Interviewer: The binder covers a stretch of beta strand, the neighbouring loops and one face of a helix on its target, a type II toxin-antitoxin system HicB family antitoxin from Actinomycetota.

The target sequence is: MKDYLVIYEQAEDGGWGAHSPDVEGVYALGRTREEVEARMVEALSAHLDHLRERGEPVPEPHTEAGRVAA

The binder is a nanobody, starting as: QLQLQESGPGLVKPSETLSLTCTVSGGSDAIFGYNWGWIRQPPGKGLEWIGHIDFLGHADYNPSLENRVTISVDTSKNQFSLKLSSVTAADTAVYYCARVDAYGFRRDAFDYRGQGTLVTVSS

The predicted pose of the binder on its target:
């Protein structure tokens, strides 16, 4: 099972978005961090399964994240 | 080329339900992976976010409309829809369907938008 990096961003109104830099076209939105995390797990899984069902290439994970003190 | 087209009645009577459909074309599975939204612009006013829905059916709505709005998605038809109940003259607006950007918590953050359809609420 492959492990994909997910980026979470909080909007000015307090809502959340999520995407993976390695998987185009999968986005989750939610009102809380917990909600968007759950939706992204479901959305990513469904999208990858859809690619497999169609015989389309499944992208490989290749992105890591880091933090730098400023 | 991704395209979005609104369809539905342009005239709705007060107290009835406004019902619109957005058809997404440009691929056989164009809806998968994305979030889809409805916005509107009343005459002489700015854009107002109505809500959005993901391809699995999870929806979020503008709190000011939440008790009157339902958004639905049908991935097999590449369509999503808007129902707004109990309409009044204040609901007269140009309605747009749109694909929400990855960070679409901003009300106007869309990467593709339909042409828009005027819906008038009138006796």
């Amino acid at each position: 099972m492959k492990d994909y990096l997910v980026i979470y961003e909080q909007a000015e109104d307090g809502g959340w978005g999520a995407h993976s830099p390695d998987v185009e076209g999968v986005y989750a939105l939610g009102r809380t961090r917990e909600e968007v995390e759950a939706r992204m797990v479901e959305a990513l899984s469904a999208h990858l399964d859809h690619l497999r069902e169609r015989g389309e290439p499944v992208p490989e994970p290749h992105t890591e994240a880091g933090r730098v003190a400023a | 080329q991704l395209q979005l087209q609104e369809s539905g009645p342009g005239l709705v009577k007060p107290s009835e339900t406004l019902s619109l459909t957005c058809t997404v074309s440009g691929g056989s599975d164009a809806i998968f992976g994305y979030n889809w939204g409805w916005i509107r612009q009343p005459p002489g006013k700015g854009l107002e976010w109505i809500g959005h829905i993901d391809f699995l059916g999870h929806a979020d709505y503008n709190p000011s409309l939440e008790n009157r709005v339902t958004i639905s998605v049908d991935t097999s038809k590449n369509q999503f829809s808007l129902k707004l109940s109990s309409v009044t003259a204040a609901d007269t607006a140009v309605y747009y369907c749109a694909r929400v950007d990855a960070y679409g918590f901003r009300r106007d953050a869309f990467d593709y938008r339909g042409q828009g359809t005027l819906v008038t609420v009138s006796s």

Numbering runs sequentially along each chain, without an antibody scheme. What kind of evidence do we have?

Designer: Every structure and outcome here is computed, and none comes from a binding measurement.

Interviewer: What does A102E in CDR3 do?

Designer: It is predicted to be neutral. Ala102 rests against target Tyr27, and glutamate keeps that contact while adding a hydrogen bond. The cost of taking a carboxylate out of water may cancel the gain. The starting design remains the parent, our best so far.

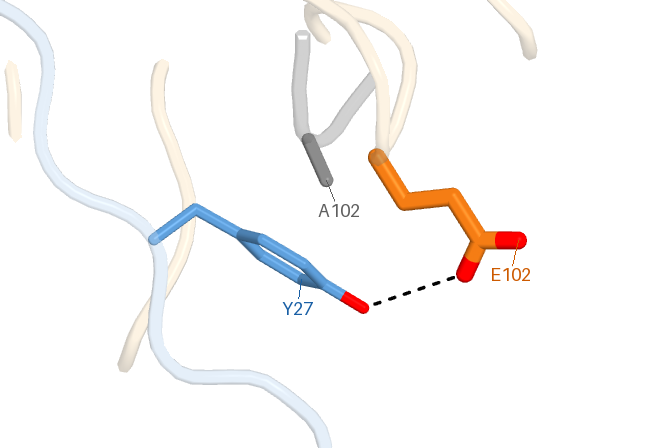
A102E beside target Tyr27, with the old side chain gray, the new one orange and target residues blue. Throughout, dashed lines are the polar contacts of just the one model drawn; the description keeps to bonds found in a majority of the models.

Interviewer: And L56A in CDR2?

Designer: Predicted binding is weaker. Leu56 lies against Glu42 and Ala46 on the target helix, and alanine, probably too short to reach, makes no lasting contact. Leucine stays.

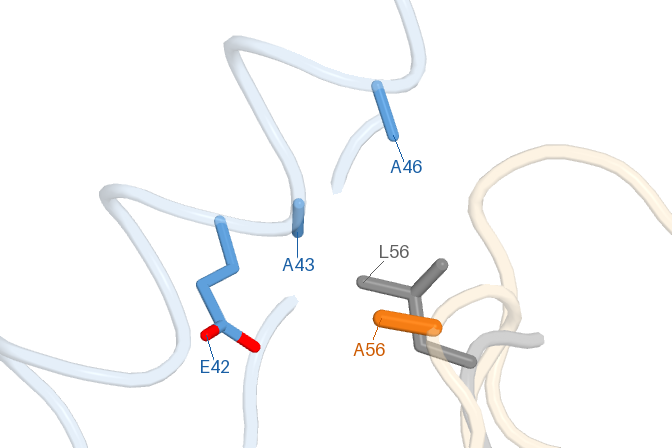
L56A with target Glu42, Ala43 and Ala46.

Interviewer: How does F105G in CDR3 fare?

Designer: Predicted affinity increases, and this mutant becomes the parent. Phe105 only grazes target Glu9, Ala11 and Asp13. Glycine also makes only light contacts, now including target Trp16, Gly17 and Leu29, but binder Gly104 gains a backbone hydrogen bond to target Glu9. Binder Ala102 also replaces Val100 against target Leu29. Removing the ring may let the loop settle closer.

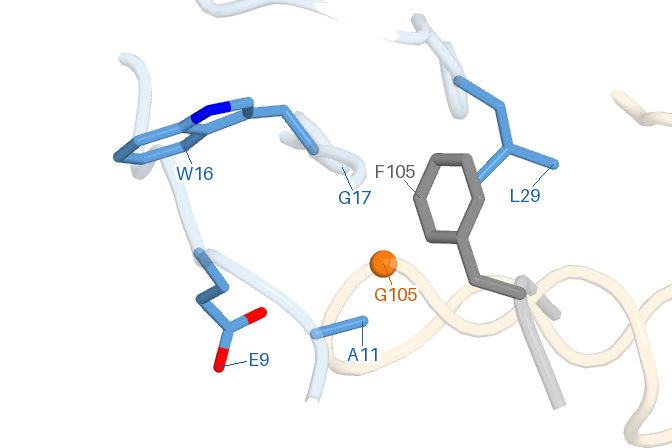
F105G, with the old binder laid onto the new pose, near target Glu9, Ala11, Trp16, Gly17 and Leu29.

Interviewer: What about G33A in CDR1?

Designer: The modelled interaction is about as strong, so the parent stands. Position 33 loses its backbone hydrogen bond with target Tyr27 and leans on target Gly25. New backbone bonds, from binder Phe32 to target His47 and binder Tyr34 to target Gly25, may compensate.

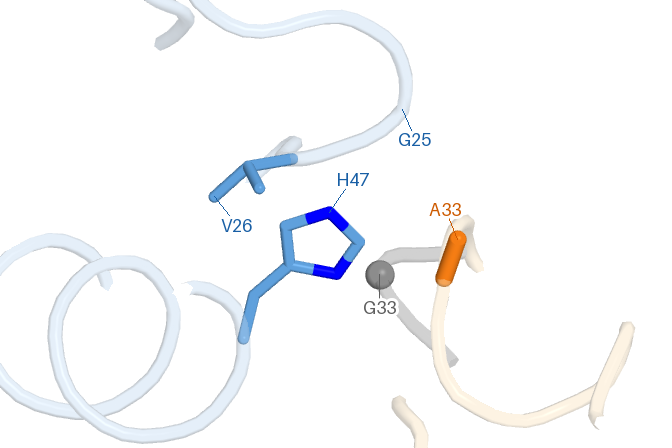
G33A with target Gly25, Val26 and His47.

Interviewer: And G33L/Y34Q/N35H/R106S, across CDR1 and CDR3?

Designer: Predicted affinity is essentially unchanged, and the mutant is not kept. Positions 33 and 35 lose their hydrogen bonds to target Tyr27, and binder Asp29 loses its bond to target His50. In exchange, Leu33 meets target His47 and binder Glu66 forms a salt bridge with target Arg31. Gains and losses appear to balance.

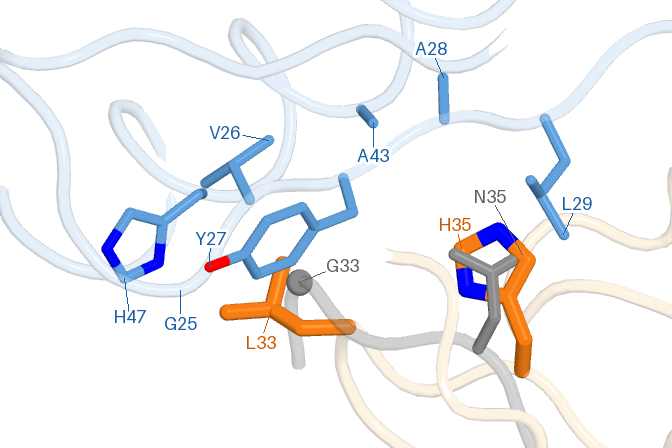
G33L and N35H with target Tyr27, Leu29, His47 and their neighbours.

Interviewer: What happens with N35D/F55Y, in CDR1 and CDR2?

Designer: The calculation disfavors the pair. Asn35 hydrogen bonds to the backbone of target Tyr27, and aspartate, lacking an amide donor, does not. Binder Gly33 loses its bond there too. Tyr55 trades phenylalanine's nonpolar contact with target Ala43 and Ala46 for a hydrogen bond to the Ala43 backbone. Either mutation could be responsible.

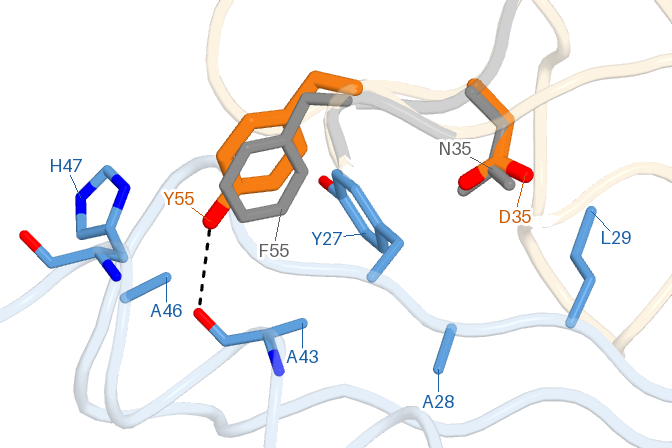
N35D/F55Y with target Tyr27, Leu29, Ala43 and Ala46.

Interviewer: And D101S/Y103K in CDR3?

Designer: Predicted binding is stronger, and both mutations carry forward. Ser101 brushes target Tyr27, where aspartate has no stable contact, while Lys103 gives up tyrosine's contact with target His19. These contacts do not explain the gain, though a less negative loop might suit this acidic target.

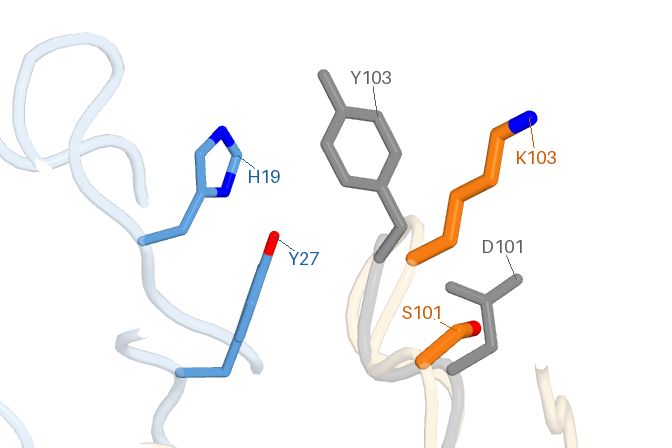
D101S/Y103K with target His19 and Tyr27.

Interviewer: What comes of F32W/S101F?

Designer: Predicted affinity decreases. In CDR1, Trp32 keeps phenylalanine's contact with target His50 and also reaches His47, while Phe101 loses serine's light touch on target Tyr27. The larger rings bring no net benefit, but their effects cannot be separated.

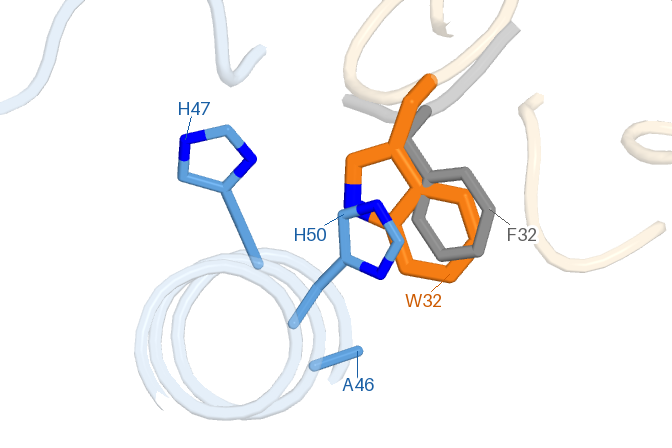
F32W with target Ala46, His47 and His50.

Interviewer: How about Y34G in CDR1?

Designer: The modelled interaction gets stronger, making this the new parent. Tyr34 lies against target Gly25 and Tyr27, which glycine hardly reaches. However, binder Asn35 now nestles against target Tyr27 and gains a backbone hydrogen bond to it, and binder Phe55 reaches target Val26. The ring may have been holding its neighbours away from the target.

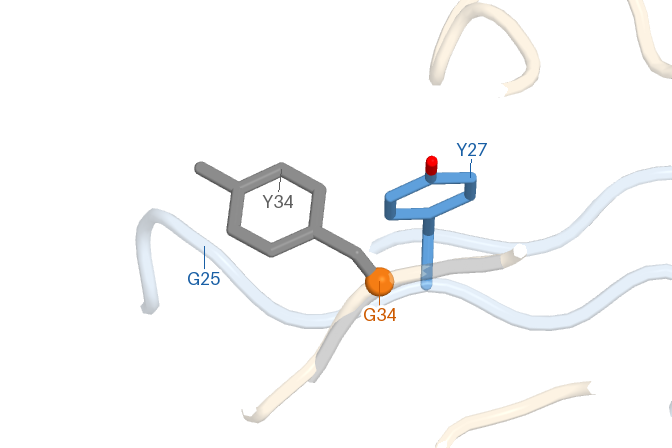
Y34G with target Gly25 and Tyr27.

Interviewer: And S28E in the same loop?

Designer: It is predicted to be neutral, and serine stays. Both side chains only skim target Arg54, and the added charge forms no salt bridge.

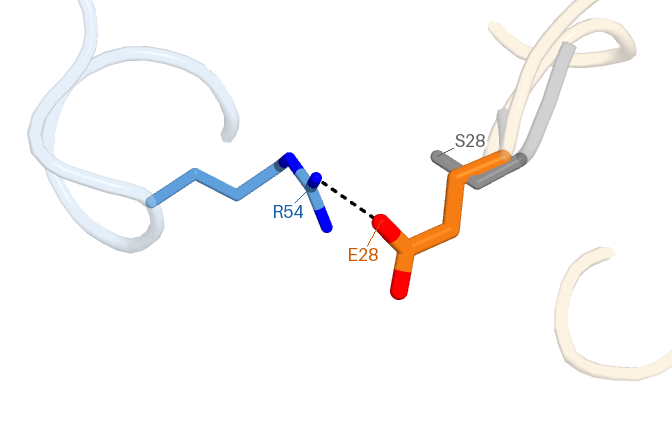
S28E with target Arg54.

Interviewer: What does G34M/F55N/L56Y/A59E do to CDR1 and CDR2?

Designer: Predicted binding is much weaker. Asn55 loses phenylalanine's contacts with target Val26, Ala43 and Ala46, and Tyr56 keeps only Ala46 of leucine's partners on the helix. Binder Gly33 and Asn35 also lose backbone hydrogen bonds to target Tyr27. Disturbing both regions at once plausibly explains the size of the drop.

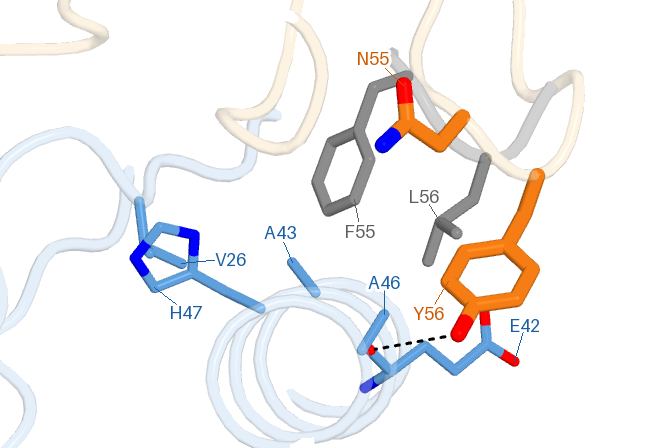
F55N and L56Y with target Val26, Glu42, Ala43, Ala46 and His47.

Interviewer: And F32N/G104M?

Designer: This mutant is predicted to be deleterious. Asn32 still meets target His50, but Met104 loses glycine's backbone hydrogen bond to target Glu9. The parent's salt bridge from binder Arg106 to target Glu12 goes too. A side chain at 104 may distort CDR3, although Asn32 could contribute.

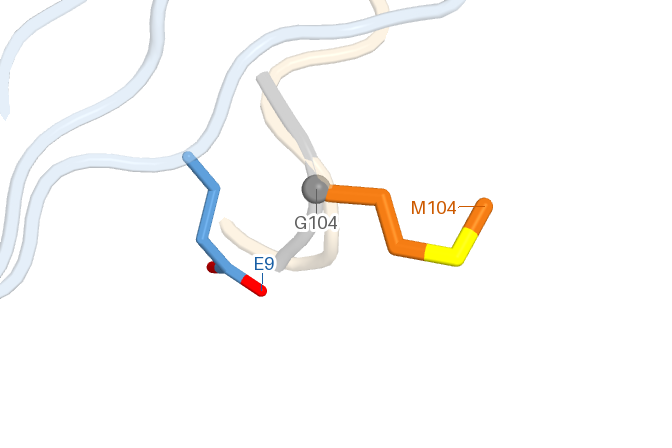
G104M with target Glu9.

Interviewer: What about F32N/N35L/H52M/G105V, spanning all three CDRs?

Designer: Predicted affinity decreases sharply. The binder has no reliable placement, so its new contacts cannot be read. In the parent, Asn35 hydrogen bonds to target Tyr27, His52 lies against target Leu29, and Gly105 skims the target's strands. Lost polar bonding or added bulk could matter, but no single mutation can be blamed.

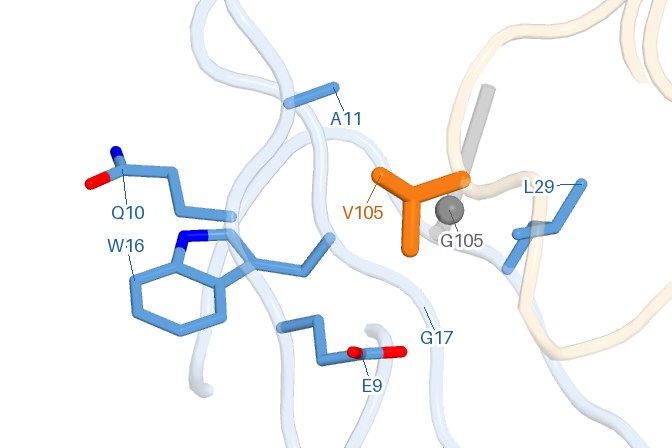
G105V with target Glu9, Ala11, Trp16, Gly17 and Leu29.

Interviewer: And S28G/G33A/V100T/A102K, in CDR1 and CDR3?

Designer: The calculation strongly disfavors it. Thr100 and Lys102 keep the old contacts with target Tyr27 and Leu29, but Ala33 loses the backbone bond with Tyr27. Binder Phe55, Tyr61 and Arg106 also let go of target Val26, Arg31 and Glu12, respectively. G33A alone is neutral in an earlier parent, so the cause may lie in the other mutations or the changed background.

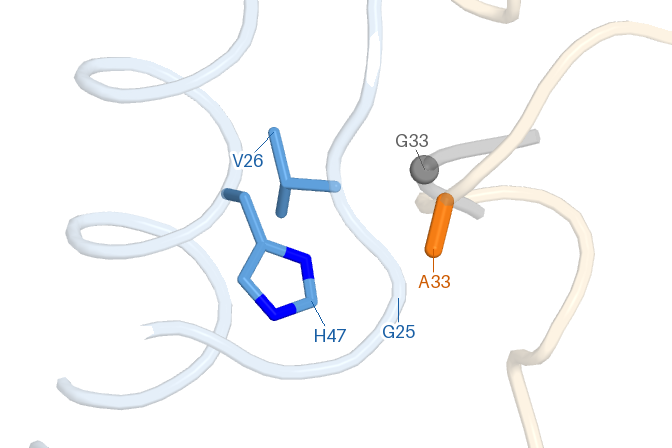
G33A with target Gly25, Val26 and His47.

Interviewer: How does Y61F/G104Y, in CDR2 and CDR3, fare?

Designer: The modelled interaction gets weaker. Position 61 loses its backbone hydrogen bond to target Arg31. Tyr104 preserves the backbone bond to target Glu9, yet binder Arg106 again parts from target Glu12. Keeping the Glu9 bond is evidently not enough.

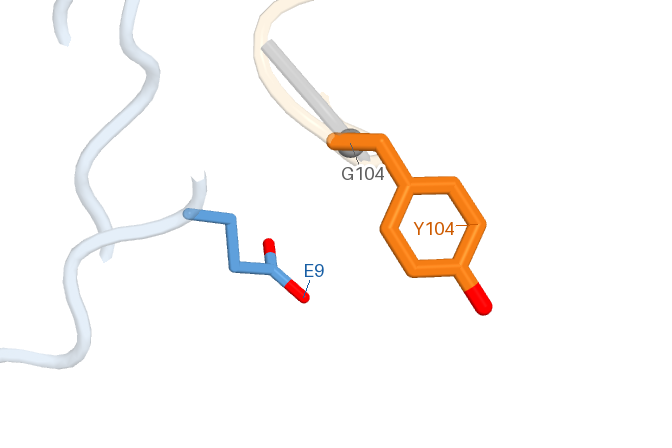
G104Y with target Glu9.

Interviewer: What about S101D, which restores the starting residue?

Designer: Predicted binding is weaker, so serine stays. Aspartate loses the light contact with target Tyr27, binder Asn35 loses its close fit and backbone bond to that residue, and binder Phe55 leaves target Val26. This isolates position 101 and suggests that serine helps indirectly, through the fit of other loops.

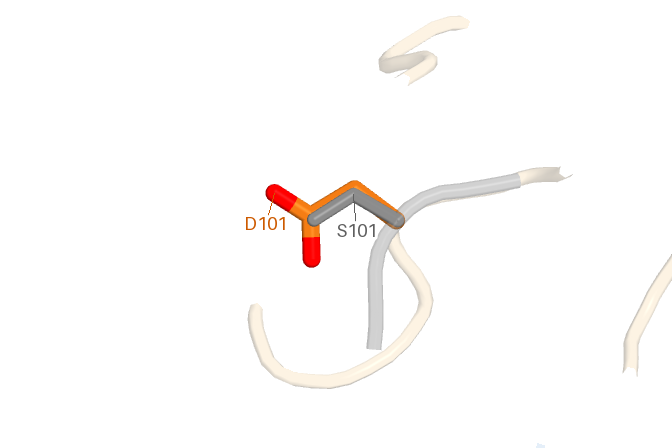
S101D, with no target residue near enough to be drawn.

Interviewer: And S28D/F32Q/A102E/K103Y?

Designer: The combination is predicted to be beneficial and becomes the parent. Asp28 forms the salt bridge with target Arg54 that neither serine nor glutamate makes, and Gln32 maintains contact with target His50. Glu102 stays against target Tyr27 and hydrogen bonds to the backbone of target Gly25, while Tyr103 regains target His19. The gain comes despite losing the bridge from binder Arg106 to target Glu12, and the credit belongs to the set.

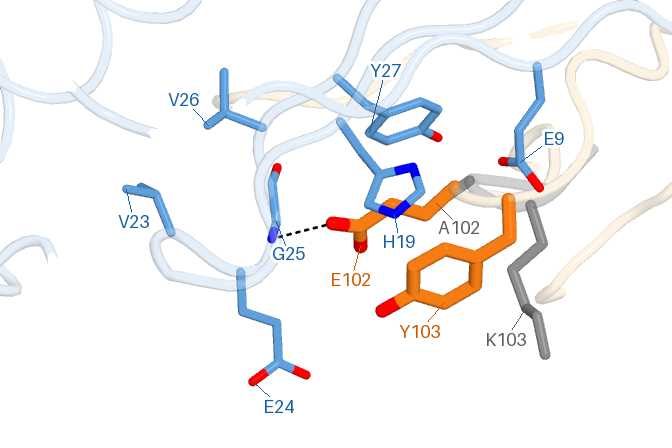
A102E and K103Y with target His19, Gly25, Tyr27 and their neighbours.

Interviewer: What does Y103L do?

Designer: Predicted affinity holds about level, and tyrosine stays. Leucine rests against target His19 as tyrosine does, suggesting that this contact needs no aromatic ring.

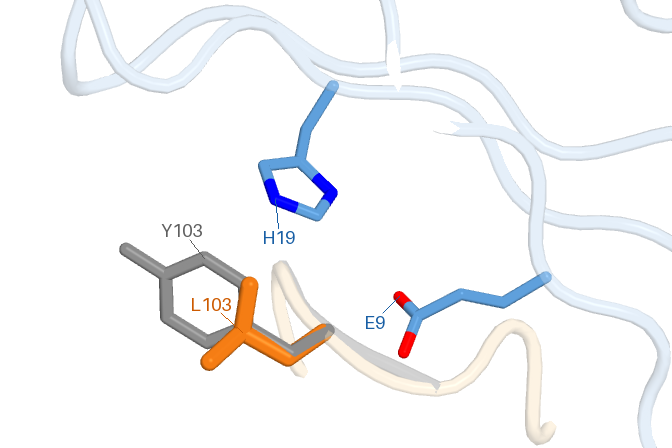
Y103L with target Glu9 and His19.

Interviewer: And D60H in CDR2?

Designer: Predicted binding is far weaker, with no dependable placement of the binder. Asp60 forms salt bridges with target Arg31 and Arg39, despite the like charge of target Glu35 nearby. A mostly uncharged histidine presumably cannot replace that pairing.

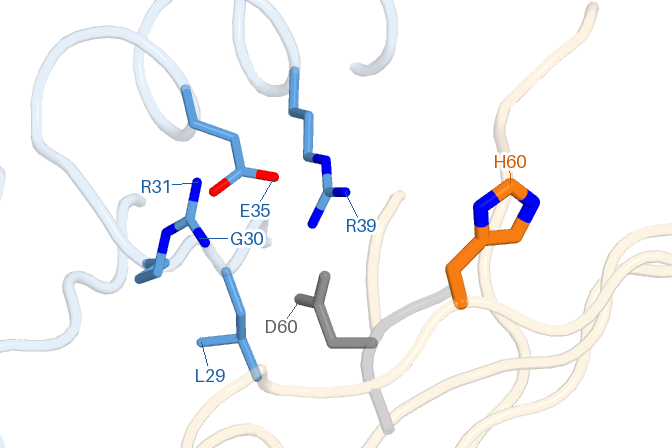
D60H with target Arg31, Glu35 and Arg39.

Interviewer: Which design comes out best overall?

Designer: The one carrying S28D/F32Q/Y34G/D101S/A102E/F105G, with position 103 back to its original tyrosine. Its predicted binding is much stronger than that of the starting design, and its interface is modelled with confidence.

Its sequence is: QLQLQESGPGLVKPSETLSLTCTVSGGDDAIQGGNWGWIRQPPGKGLEWIGHIDFLGHADYNPSLENRVTISVDTSKNQFSLKLSSVTAADTAVYYCARVSEYGGRRDAFDYRGQGTLVTVSS

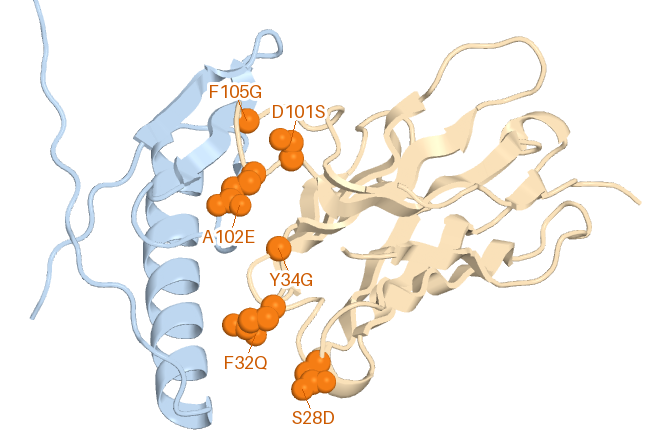
The whole final complex, with the target pale blue, the binder pale orange and side chains that differ from the start as orange spheres.

Interviewer: So what does this target want from a binder?

Designer: The predictions favor aspartates facing its arginines, most clearly binder Asp60 at target Arg31 and Arg39, and less certainly Asp28 and Asp29 at target Arg54. They favor sizeable hydrophobic side chains, binder Phe55 and Leu56, over the helix around target Ala43 and Ala46. In the centre, binder Gly33, Asn35 and Val100 hydrogen bond to target Tyr27, while His52 helps cover target Leu29. Tyrosine or leucine at 103 serves against target His19.

Around those contacts, small residues are favored: glycine at binder positions 34 and 105, and serine at 101, probably because they let the loops fit closely. The predictions argue against losing the charge at 60, trimming Leu56 to alanine or putting aspartate at 101. More polar residues at 55 and bulk at 104 also look unfavorable, though that evidence comes only from combined mutations.